Designing a nanobody against an excisionase family DNA-binding protein

The starting design is a 117-residue nanobody with no settled position on its target, an excisionase family DNA-binding protein from Actinomycetes. All structures and effects on binding here are computed estimates, and none has been tested by experiment.

Target sequence: MPTSEHSQNDLLSVSQAAALVGVSLDTIRRWDNDGRIQSVRTPTGHRRFRRGDVEALLQPSPAAPADTTAVSA

Starting nanobody: EVQLVESGGGLVQPGGSLRLSCVGSGRTLSNYIVGWYRQAPGQEPEFLARITTTGITFYADSVKGRFTISRDLAKSTVYLQMDYLKPEDTAVYYCNALDVERFERAWGQGTQVTVSS

Modelled complex:
């Protein structure tokens, strides 16, 4: 629960990233394979993701929503 | 892709309540992470609340305890219940949906909330 207790630079496993986002492990792996999120590899080859990069996937684009509010209405 | 329409905004006195709705069309919201954001003029957008594909909720500290996000997948709708509203809650409120399989985002048009005495 407390998000303030974790650094944006914390390295998350695939399962930790999936839990943070609320999606399946396969979804996180697919996002990595498709270049949607960057991973690093441990010496044993396991994927790790920076917490800040995972959380940024959930945030709006740098373009403000007001720039995108003129949709189909 | 999904298209989103917000409604439920308006003018309310401090201490009042509003419930915003975000209706999705084109696709069900079951594969989407849906969030509410607000933006006051000249400010960056502020995250308020998010509900994940598994129904887990997250809240910004500024609204925790006052705002509640929920969803009704059968109606393709996500709600933001806003209680104990303050003048600083005045902003345009937007919903955003992220399709977790297609990695596509959609924004609604926004609905104005004004809290003033």
């Amino acid at each position: 629960m407390p998000t303030s207790e974790h650094s944006q630079n914390d390295l998350l496993s695939v399962s930790q990233a999936a839990a943070l986002v609320g999606v399946s492990l396969d979804t996180i792996r697919r996002w990595d394979n498709d270049g949607r999120i960057q991973s690093v590899r441990t010496p044993t080859g396991h994927r790790r993701f920076r917490r800040g990069d995972v959380e940024a996937l959930l945030q709006p684009s740098p373009a403000a929503p007001a720039d995108t509010t003129a949709v189909s209405a | 892709e999904v298209q989103l329409v917000e409604s439920g905004g308006g003018l309310v006195q401090p201490g009042g309540s509003l419930r915003l709705s975000c209706v999705g069309s084109g696709r069900t919201l079951s594969n989407y992470i849906v969030g509410w954001y607000r933006q006051a003029p000249g400010q960056e957008p502020e995250f308020l609340a998010r509900i994940t594909t598994t129904g887990i909720t997250f809240y910004a500290d500024s609204v925790k305890g006052r705002f509640t996000i929920s969803r009704d997948l059968a109606k393709s709708t996500v709600y933001l219940q806003m209680d104990y509203l303050k003048p600083e809650d005045t902003a345009v409120y937007y919903c955003n949906a992220l399709d977790v399989e297609r990695f596509e985002r959609a924004w609604g048009q926004g609905t104005q909330v004004t809290v003033s005495s």

Numbering runs sequentially along each chain and follows no antibody scheme. CDR1, CDR2 and CDR3 are the nanobody's variable loops. Each trial makes substitutions in the working design, the best nanobody so far, and is compared with it. Residues belong to the nanobody unless marked as the target's.

1. In CDR3, R goes to K at position 102 and F to N at position 103. Neither old residue has a known partner. What does this do to affinity for the target? Result: It lowers predicted affinity, and the working design stays. The variant also lacks a reliable placement, so contacts cannot explain the loss. K keeps the positive charge, while N gives up an aromatic surface that may be useful.

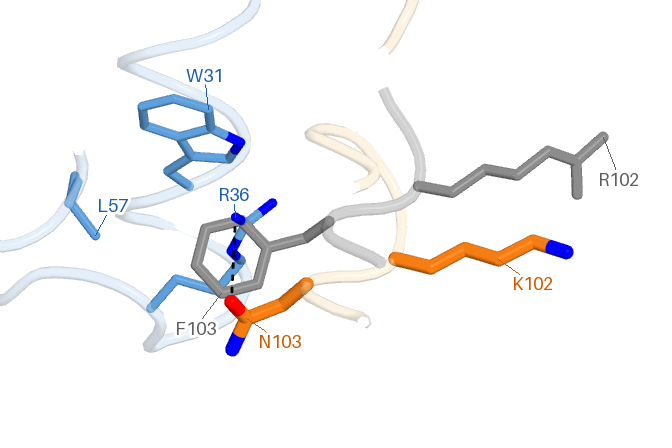
R to K at position 102 and F to N at position 103 are shown with target W31, R36 and L57, with old side chains gray, new ones orange and target residues blue. Dashes in these pictures mark polar contacts in a single prediction; a bond that most other predictions lack is treated as absent in the text.

2. In CDR2, T goes to V at position 52 and F to D at position 58, neither with established contacts. Is this variant an upgrade or a downgrade for binding? Result: Neither; it is predicted to be a sideways move and is not kept. V52 rests against target G22, while D58 finds no lasting partner. V is close to T in shape, which may make it tolerable here.

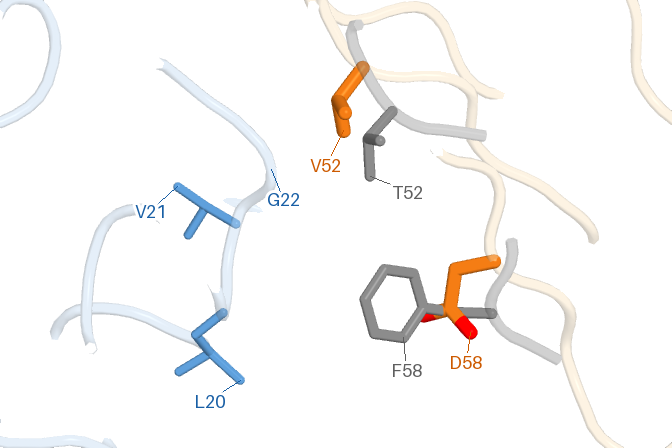
T to V at position 52 and F to D at position 58 are shown with target L20, V21 and G22.

3. T goes to D at position 52, and E to Y at position 101 in CDR3. The contacts of both are uncertain. Would this hurt how the nanobody sticks? Result: Yes, it is predicted to hurt, so both are discarded. A negative charge effectively moves from CDR3 to CDR2, but with the placement unresolved, the cause is unclear.

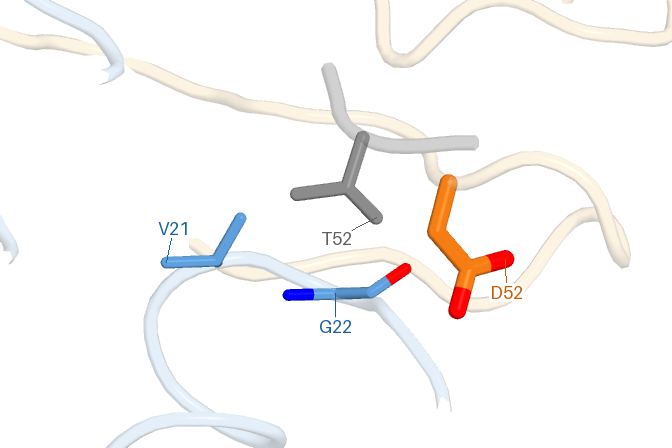
T to D at position 52 is shown with target V21 and G22.

4. I goes to N at position 33 in CDR1, with T to V at position 53 and F to L at position 58 in CDR2. None has a defined partner. Does the variant gain or lose affinity? Result: It loses predicted affinity and is set aside. It still has no dependable position on the target, and the three effects cannot be separated.

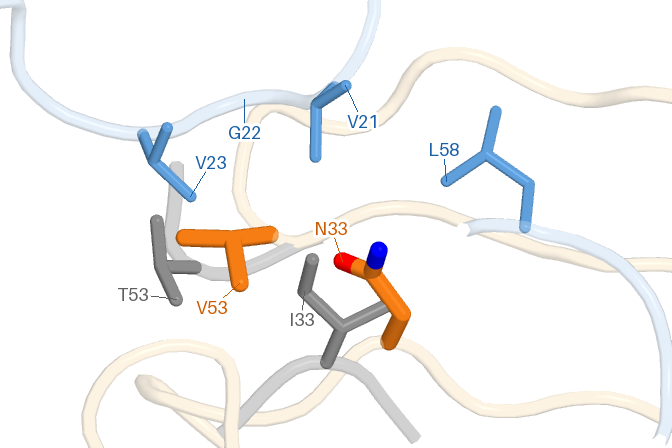
I to N at position 33 and T to V at position 53 are shown with target V21, G22, V23 and L58.

5. T goes to S at position 28 in CDR1 and T to I at position 54 in CDR2, again with no known contacts. Would swapping in this variant improve our hit? Result: No, the prediction is a lateral change, and the starting design remains. Neither the smaller S28 nor the more hydrophobic I54 settles the nanobody onto the target.

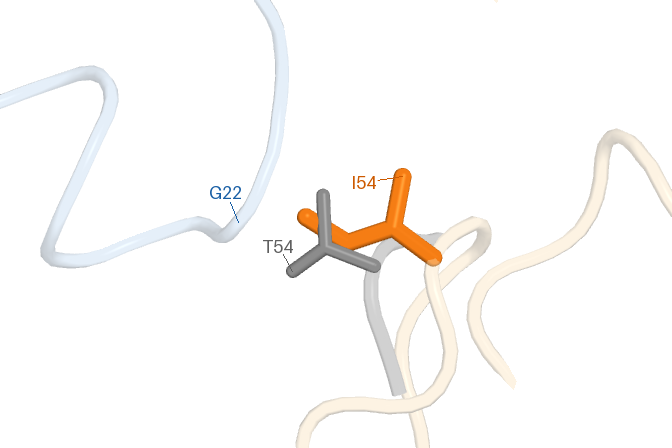
T to I at position 54 is shown with target G22.

6. F goes to Y at position 58, and in CDR3, E to D at position 101 and R to W at position 105. The old residues have no assignable contacts. Would dropping this variant mean missing a better binder? Result: Yes, it is predicted to bind better and becomes the working design. An interface now takes shape. Y58 hydrogen-bonds to the backbone of target L20, D101 forms a salt bridge with target R30, and W105 lies against target P60. Aromatic rings pair well with proline, though any of the three substitutions could drive the gain.

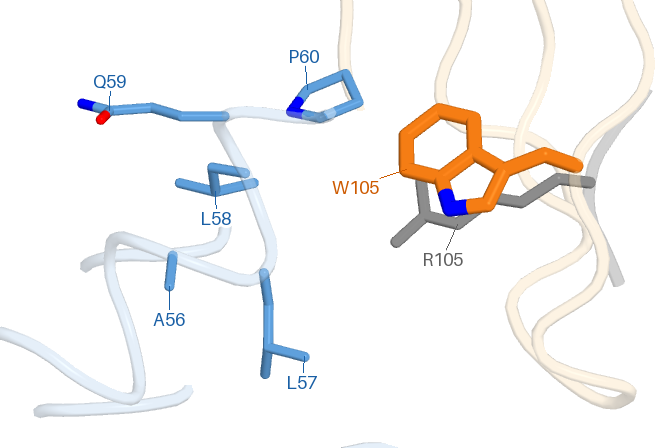
R to W at position 105 is shown with target A56 through P60.

7. D goes to R at position 101 and F to I at position 103. D101 pairs with target R30, and F103 nestles against target W31, R36 and L57. What happens to affinity? Result: Predicted affinity falls, and the pair is rejected. The placement becomes uncertain again. R101 would probably repel target R30, and I103 lacks the flat ring that fits those neighbors.

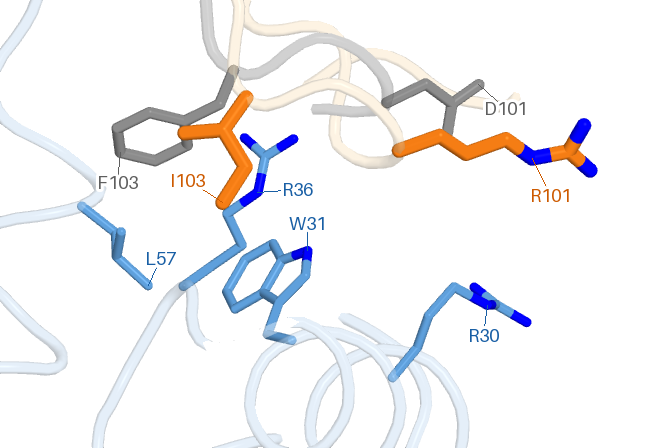
D to R at position 101 and F to I at position 103 are shown with target R30, W31, R36 and L57.

8. T goes to A at position 54 and V to Y at position 100 in CDR3. T54 sits against target G22 and hydrogen-bonds to its backbone through both main chain and side chain. V100 contacts target T27 and W31, with a backbone hydrogen bond to the latter. Upgrade or downgrade? Result: A large predicted downgrade, which is not kept. The nanobody no longer docks consistently. A54 has no hydroxyl to offer, and Y100 may be too bulky for the space V fills.

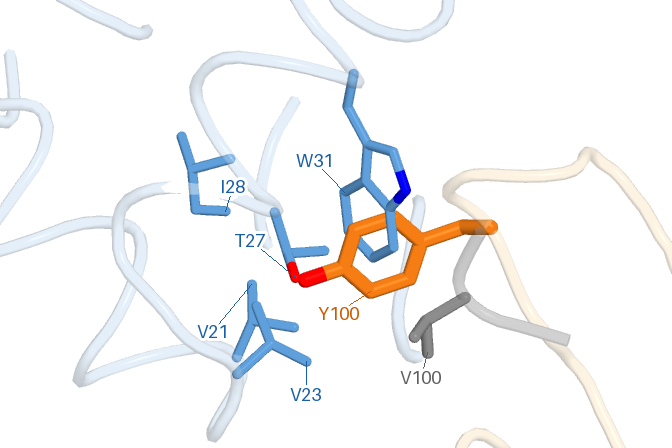
V to Y at position 100 is laid onto the earlier design's pose, with target V23, T27 and W31.

9. In CDR2, T goes to V at position 53 and T to I at position 57. T53 hydrogen-bonds to the backbone of target G22, while T57 makes no regular contact. Would this hurt binding? Result: No, it is predicted to help, and both are carried forward. V53 bonds to target G22 backbone to backbone and leans on target V23, whose nonpolar side chain probably suits it. I57 stays out of contact. V53 also appears in the losing trial 4, so any benefit may depend on the residues around it.

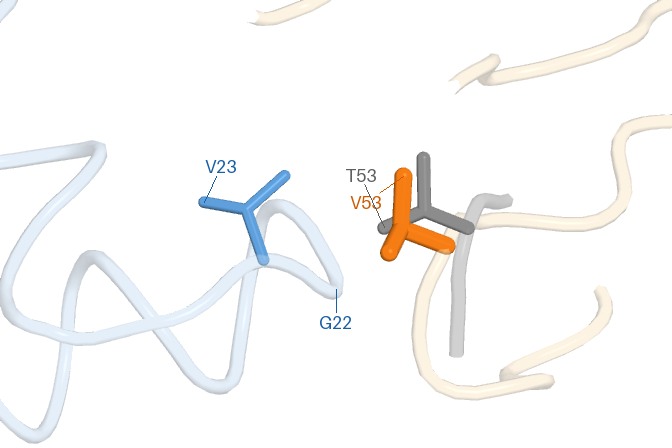
T to V at position 53 is shown with target G22 and V23.

10. T goes to S at position 52 and T to K at position 54. Both threonines hydrogen-bond to the backbone of target G22; T52 also contacts target V21, and T54 target V23. Is affinity gained or lost? Result: It is lost in the prediction, so the threonines stay. S52 keeps its bond but no longer reaches target V21. K54 keeps the main-chain bond but loses the side-chain one, and V100 parts from target V23. Threonine's combination of hydroxyl and methyl seems to fit this turn.

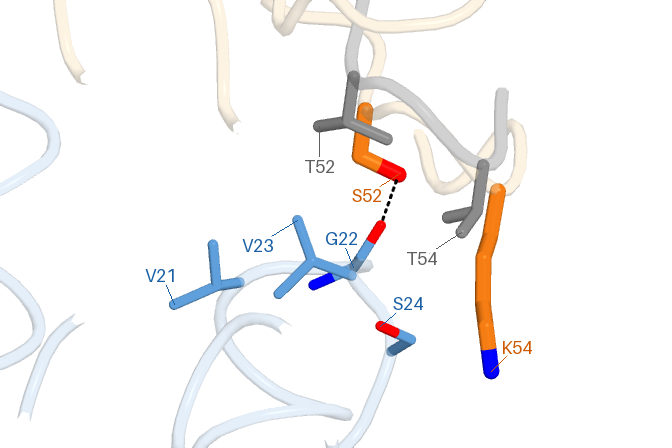
T to S at position 52 and T to K at position 54 are shown with target V21 through S24.

11. Y goes to H at position 32 in CDR1 and I to S at position 56 in CDR2. Y32 has no persistent partner, and I56 only grazes target A19 and G22. Would this swap improve our hit? Result: Yes, it is a predicted improvement and the new working design. Neither new residue holds a contact, but framework Y94 now meets target P65, and W107 meets target A63. The benefit may be indirect; the local contacts do not explain it.

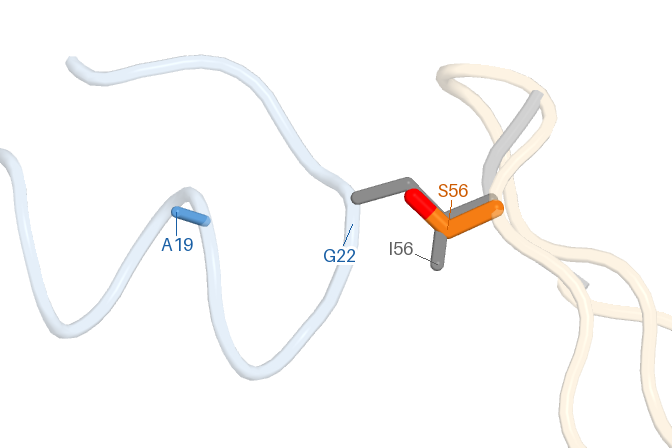
I to S at position 56 is shown with target A19 and G22.

12. T goes to P at position 52 and V to F at position 53. Both old residues hydrogen-bond to target G22, with T52 against target V21 and V53 against target V23. Would skipping this variant cost us a better binder? Result: No, drop it; predicted binding declines sharply. The nanobody repositions, and both new residues only skim target G22. T54 loses its packing with target G22 and V23, and Y94 leaves target P65. Proline cannot donate a hydrogen bond, and F may crowd this close approach.

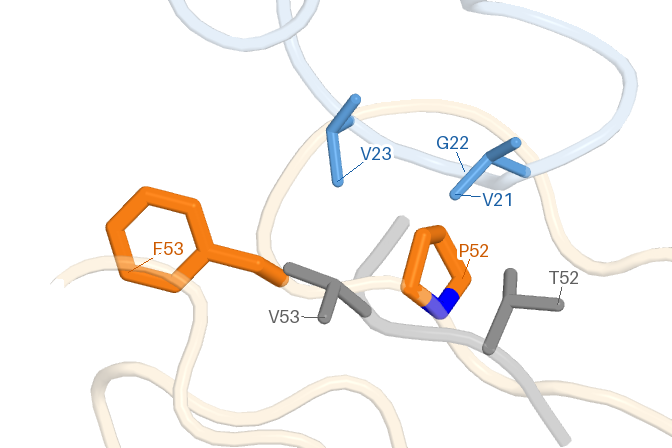
T to P at position 52 and V to F at position 53 are shown with target V21, G22 and V23.

13. In CDR3, L goes to M at position 98 and F to W at position 103. L98 brushes target L57, and F103 lies against target W31, R36 and L57. How does affinity respond? Result: Predicted affinity drops steeply, and neither is kept. M98 reaches target W31 and W103 keeps the same neighbors, while W107 loses target A63. These contacts hardly account for such a loss, though the larger ring may fit poorly.

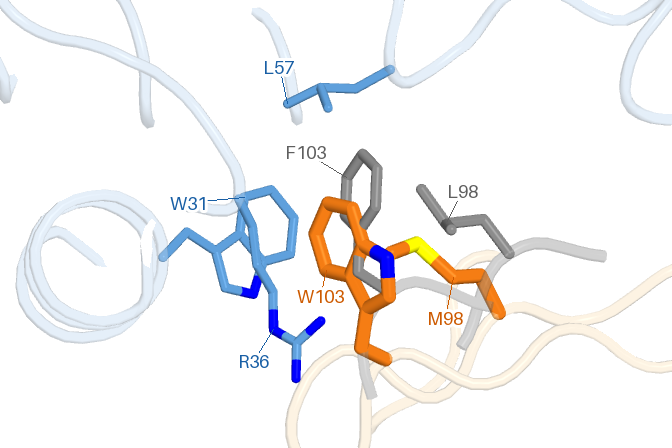
L to M at position 98 and F to W at position 103 are shown with target W31, R36 and L57.

14. Y goes to H at position 58 and E to R at position 104 in CDR3. Y58 hydrogen-bonds to the backbone of target L20, and E104 has no stable partner. Is this an upgrade or a downgrade? Result: A predicted upgrade, and both join the working design. The nanobody settles differently: H58 only brushes target L20, R104 remains unengaged, and W107 leaves target A63. The contacts give no reason for the gain, but the Y58 bond appears dispensable.

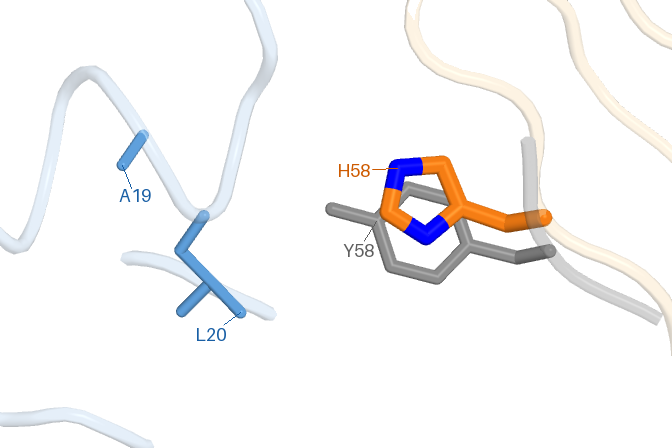
Y to H at position 58 is shown with target A19 and L20.

15. I goes to L at position 33 and F to L at position 103. I33 lightly touches target V21, V23 and L58, and F103 contacts target W31, R36 and L57. Would binding suffer? Result: Yes, it is predicted to suffer badly, so the working design stays. L33 keeps the same faint contacts, but L103 falls short of target L57. L98 loses a contact it has been making with target W31, although R102 gains a backbone hydrogen bond to target R36. Leucine probably fills this patch less fully than a phenyl ring.

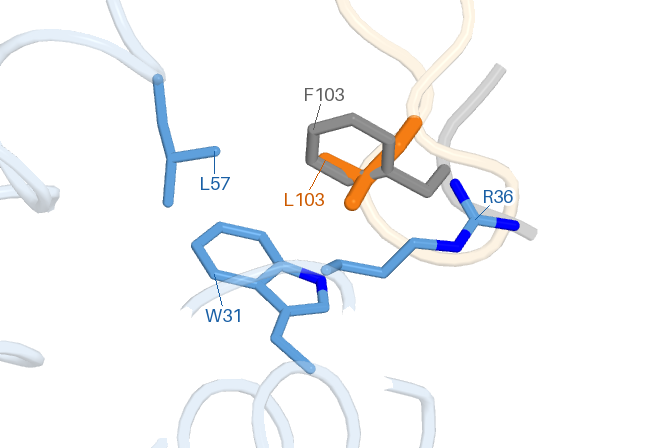
F to L at position 103 is shown with target W31, R36 and L57.

16. D goes to E at position 101, the partner of target R30, and F to T at position 103, beside target W31, R36 and L57. Does the variant gain or lose affinity? Result: It loses a great deal of predicted affinity and is rejected. E101 preserves the salt bridge, whereas T103 retains only target R36. The missing ring is the likelier cause, though it is not tested alone.

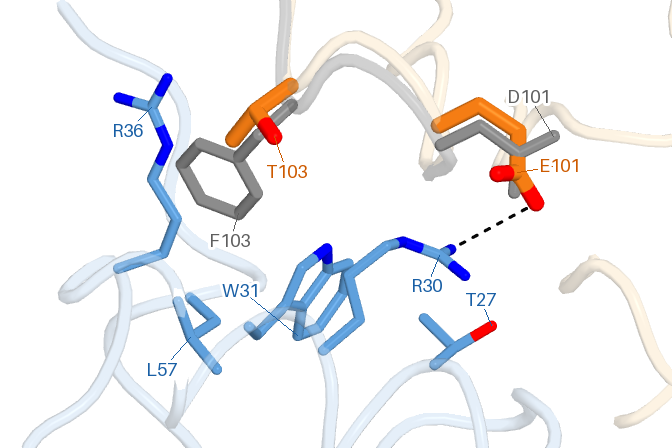
D to E at position 101 and F to T at position 103 are shown with target R30, W31, R36 and L57.

17. T goes to H at position 52 and R to D at position 102. T52 rests on target G22 and hydrogen-bonds to its backbone, while R102 grazes target R36. Would this swap improve our hit? Result: No, it is a major predicted setback and is not adopted. H52 contacts target V21 and G22 without the hydrogen bond. V53 loses target V23, T54 loses its side-chain bond to target G22, and L98 loses target W31. D102 forms no salt bridge with target R36. The bulkier H52 may unseat its neighbors.

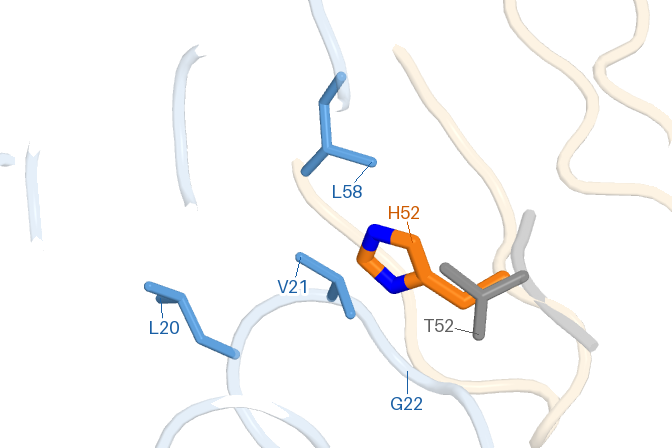
T to H at position 52 is shown with target L20, V21, G22 and L58.

18. In CDR3, N goes to G at position 96 and R to S at position 102. The old residues make only glancing contact with target P60 and R36, respectively. Would leaving this variant out mean missing a better binder? Result: No, leave it out; predicted binding is far weaker. G96 has no regular partner, and S102 still grazes target R36. L98 separates from target W31, and V100 from target V23. The old residues may support the loop's shape, which flexible glycine could loosen.

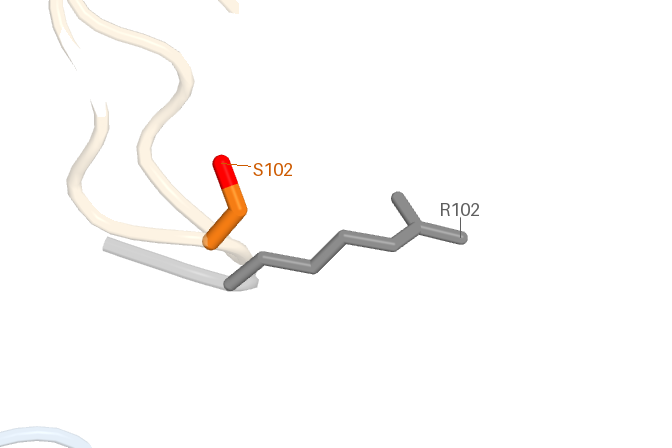
R to S at position 102 is shown, with no target residue close enough to be drawn.

19. V goes to G at position 53 and T to K at position 54. Both old residues bond to the backbone of target G22 and contact target V23. What does this do to affinity? Result: It lowers predicted affinity greatly, and neither is kept. Both positions lose their hydrogen bonds and their hold on target V23. The nanobody moves, V100 leaves target T27, and framework Y37 gains a bond to the backbone of target L58. Short, branched side chains probably help keep this turn in register.

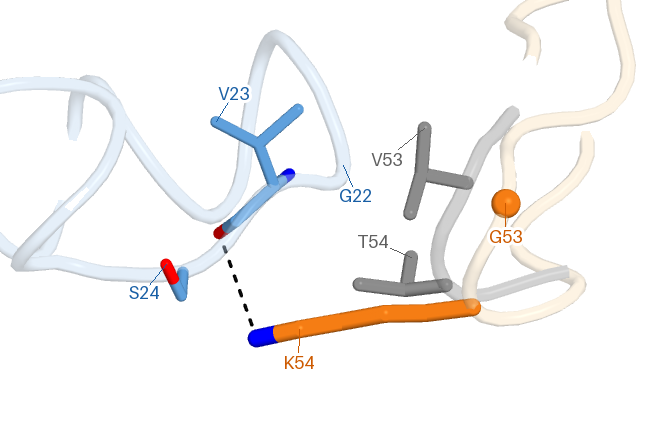
V to G at position 53 and T to K at position 54 are shown with target G22, V23 and S24.

The best design overall comes from trial 14 and includes the substitutions kept in trials 6, 9 and 11. It differs from the start by H32, V53, S56, I57, H58, D101, R104 and W105. It is predicted to bind far better, with a well-defined interface.

Final nanobody: EVQLVESGGGLVQPGGSLRLSCVGSGRTLSNHIVGWYRQAPGQEPEFLARITVTGSIHYADSVKGRFTISRDLAKSTVYLQMDYLKPEDTAVYYCNALDVDRFRWAWGQGTQVTVSS

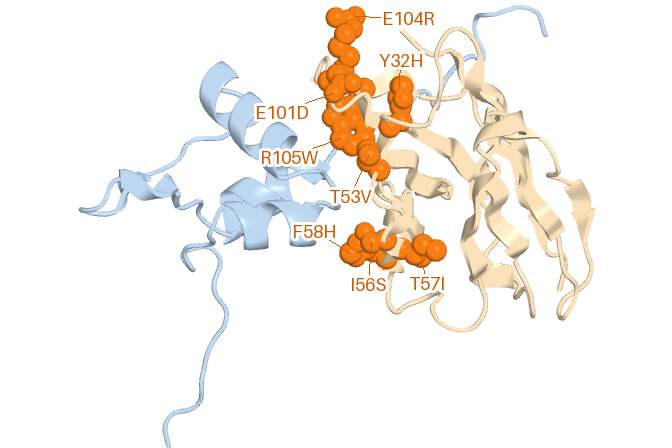
The whole final complex is shown with the target pale blue, the nanobody pale orange and side chains that differ from the start as orange spheres.

What does this target want? Substitutions are always tried in groups, so preferences at single positions are inferences. At the target's G22 and V23 loop, the predictions favor short, branched side chains: T52, V53 and T54. Together they hydrogen-bond to the exposed glycine backbone and cover the neighboring valine.

Around target W31, the predictions favor hydrophobic residues of the right size. L98 rests against it, compact V100 fits among target V23, T27 and W31, and F103 spans target W31, R36 and L57. Every variant replacing F103, whether with N, I, W, L or T, has weaker predicted binding. Position 101 appears to need an acid facing target R30, with D the retained choice.

Toward the target's C-terminal end, the modeled interface is largely aromatic. W105 covers target L58 and P60, framework Y37 and W107 also meet target P60, and W107 reaches target P65. R50 adds contact with target L58.

The predictions argue against proline, glycine or bulky residues at positions 52 and 53, lysine at 54, a large ring at 100 and a positive charge at 101. They also favor leaving N96 and R102 alone, since even residues with little target contact may hold CDR3 in shape.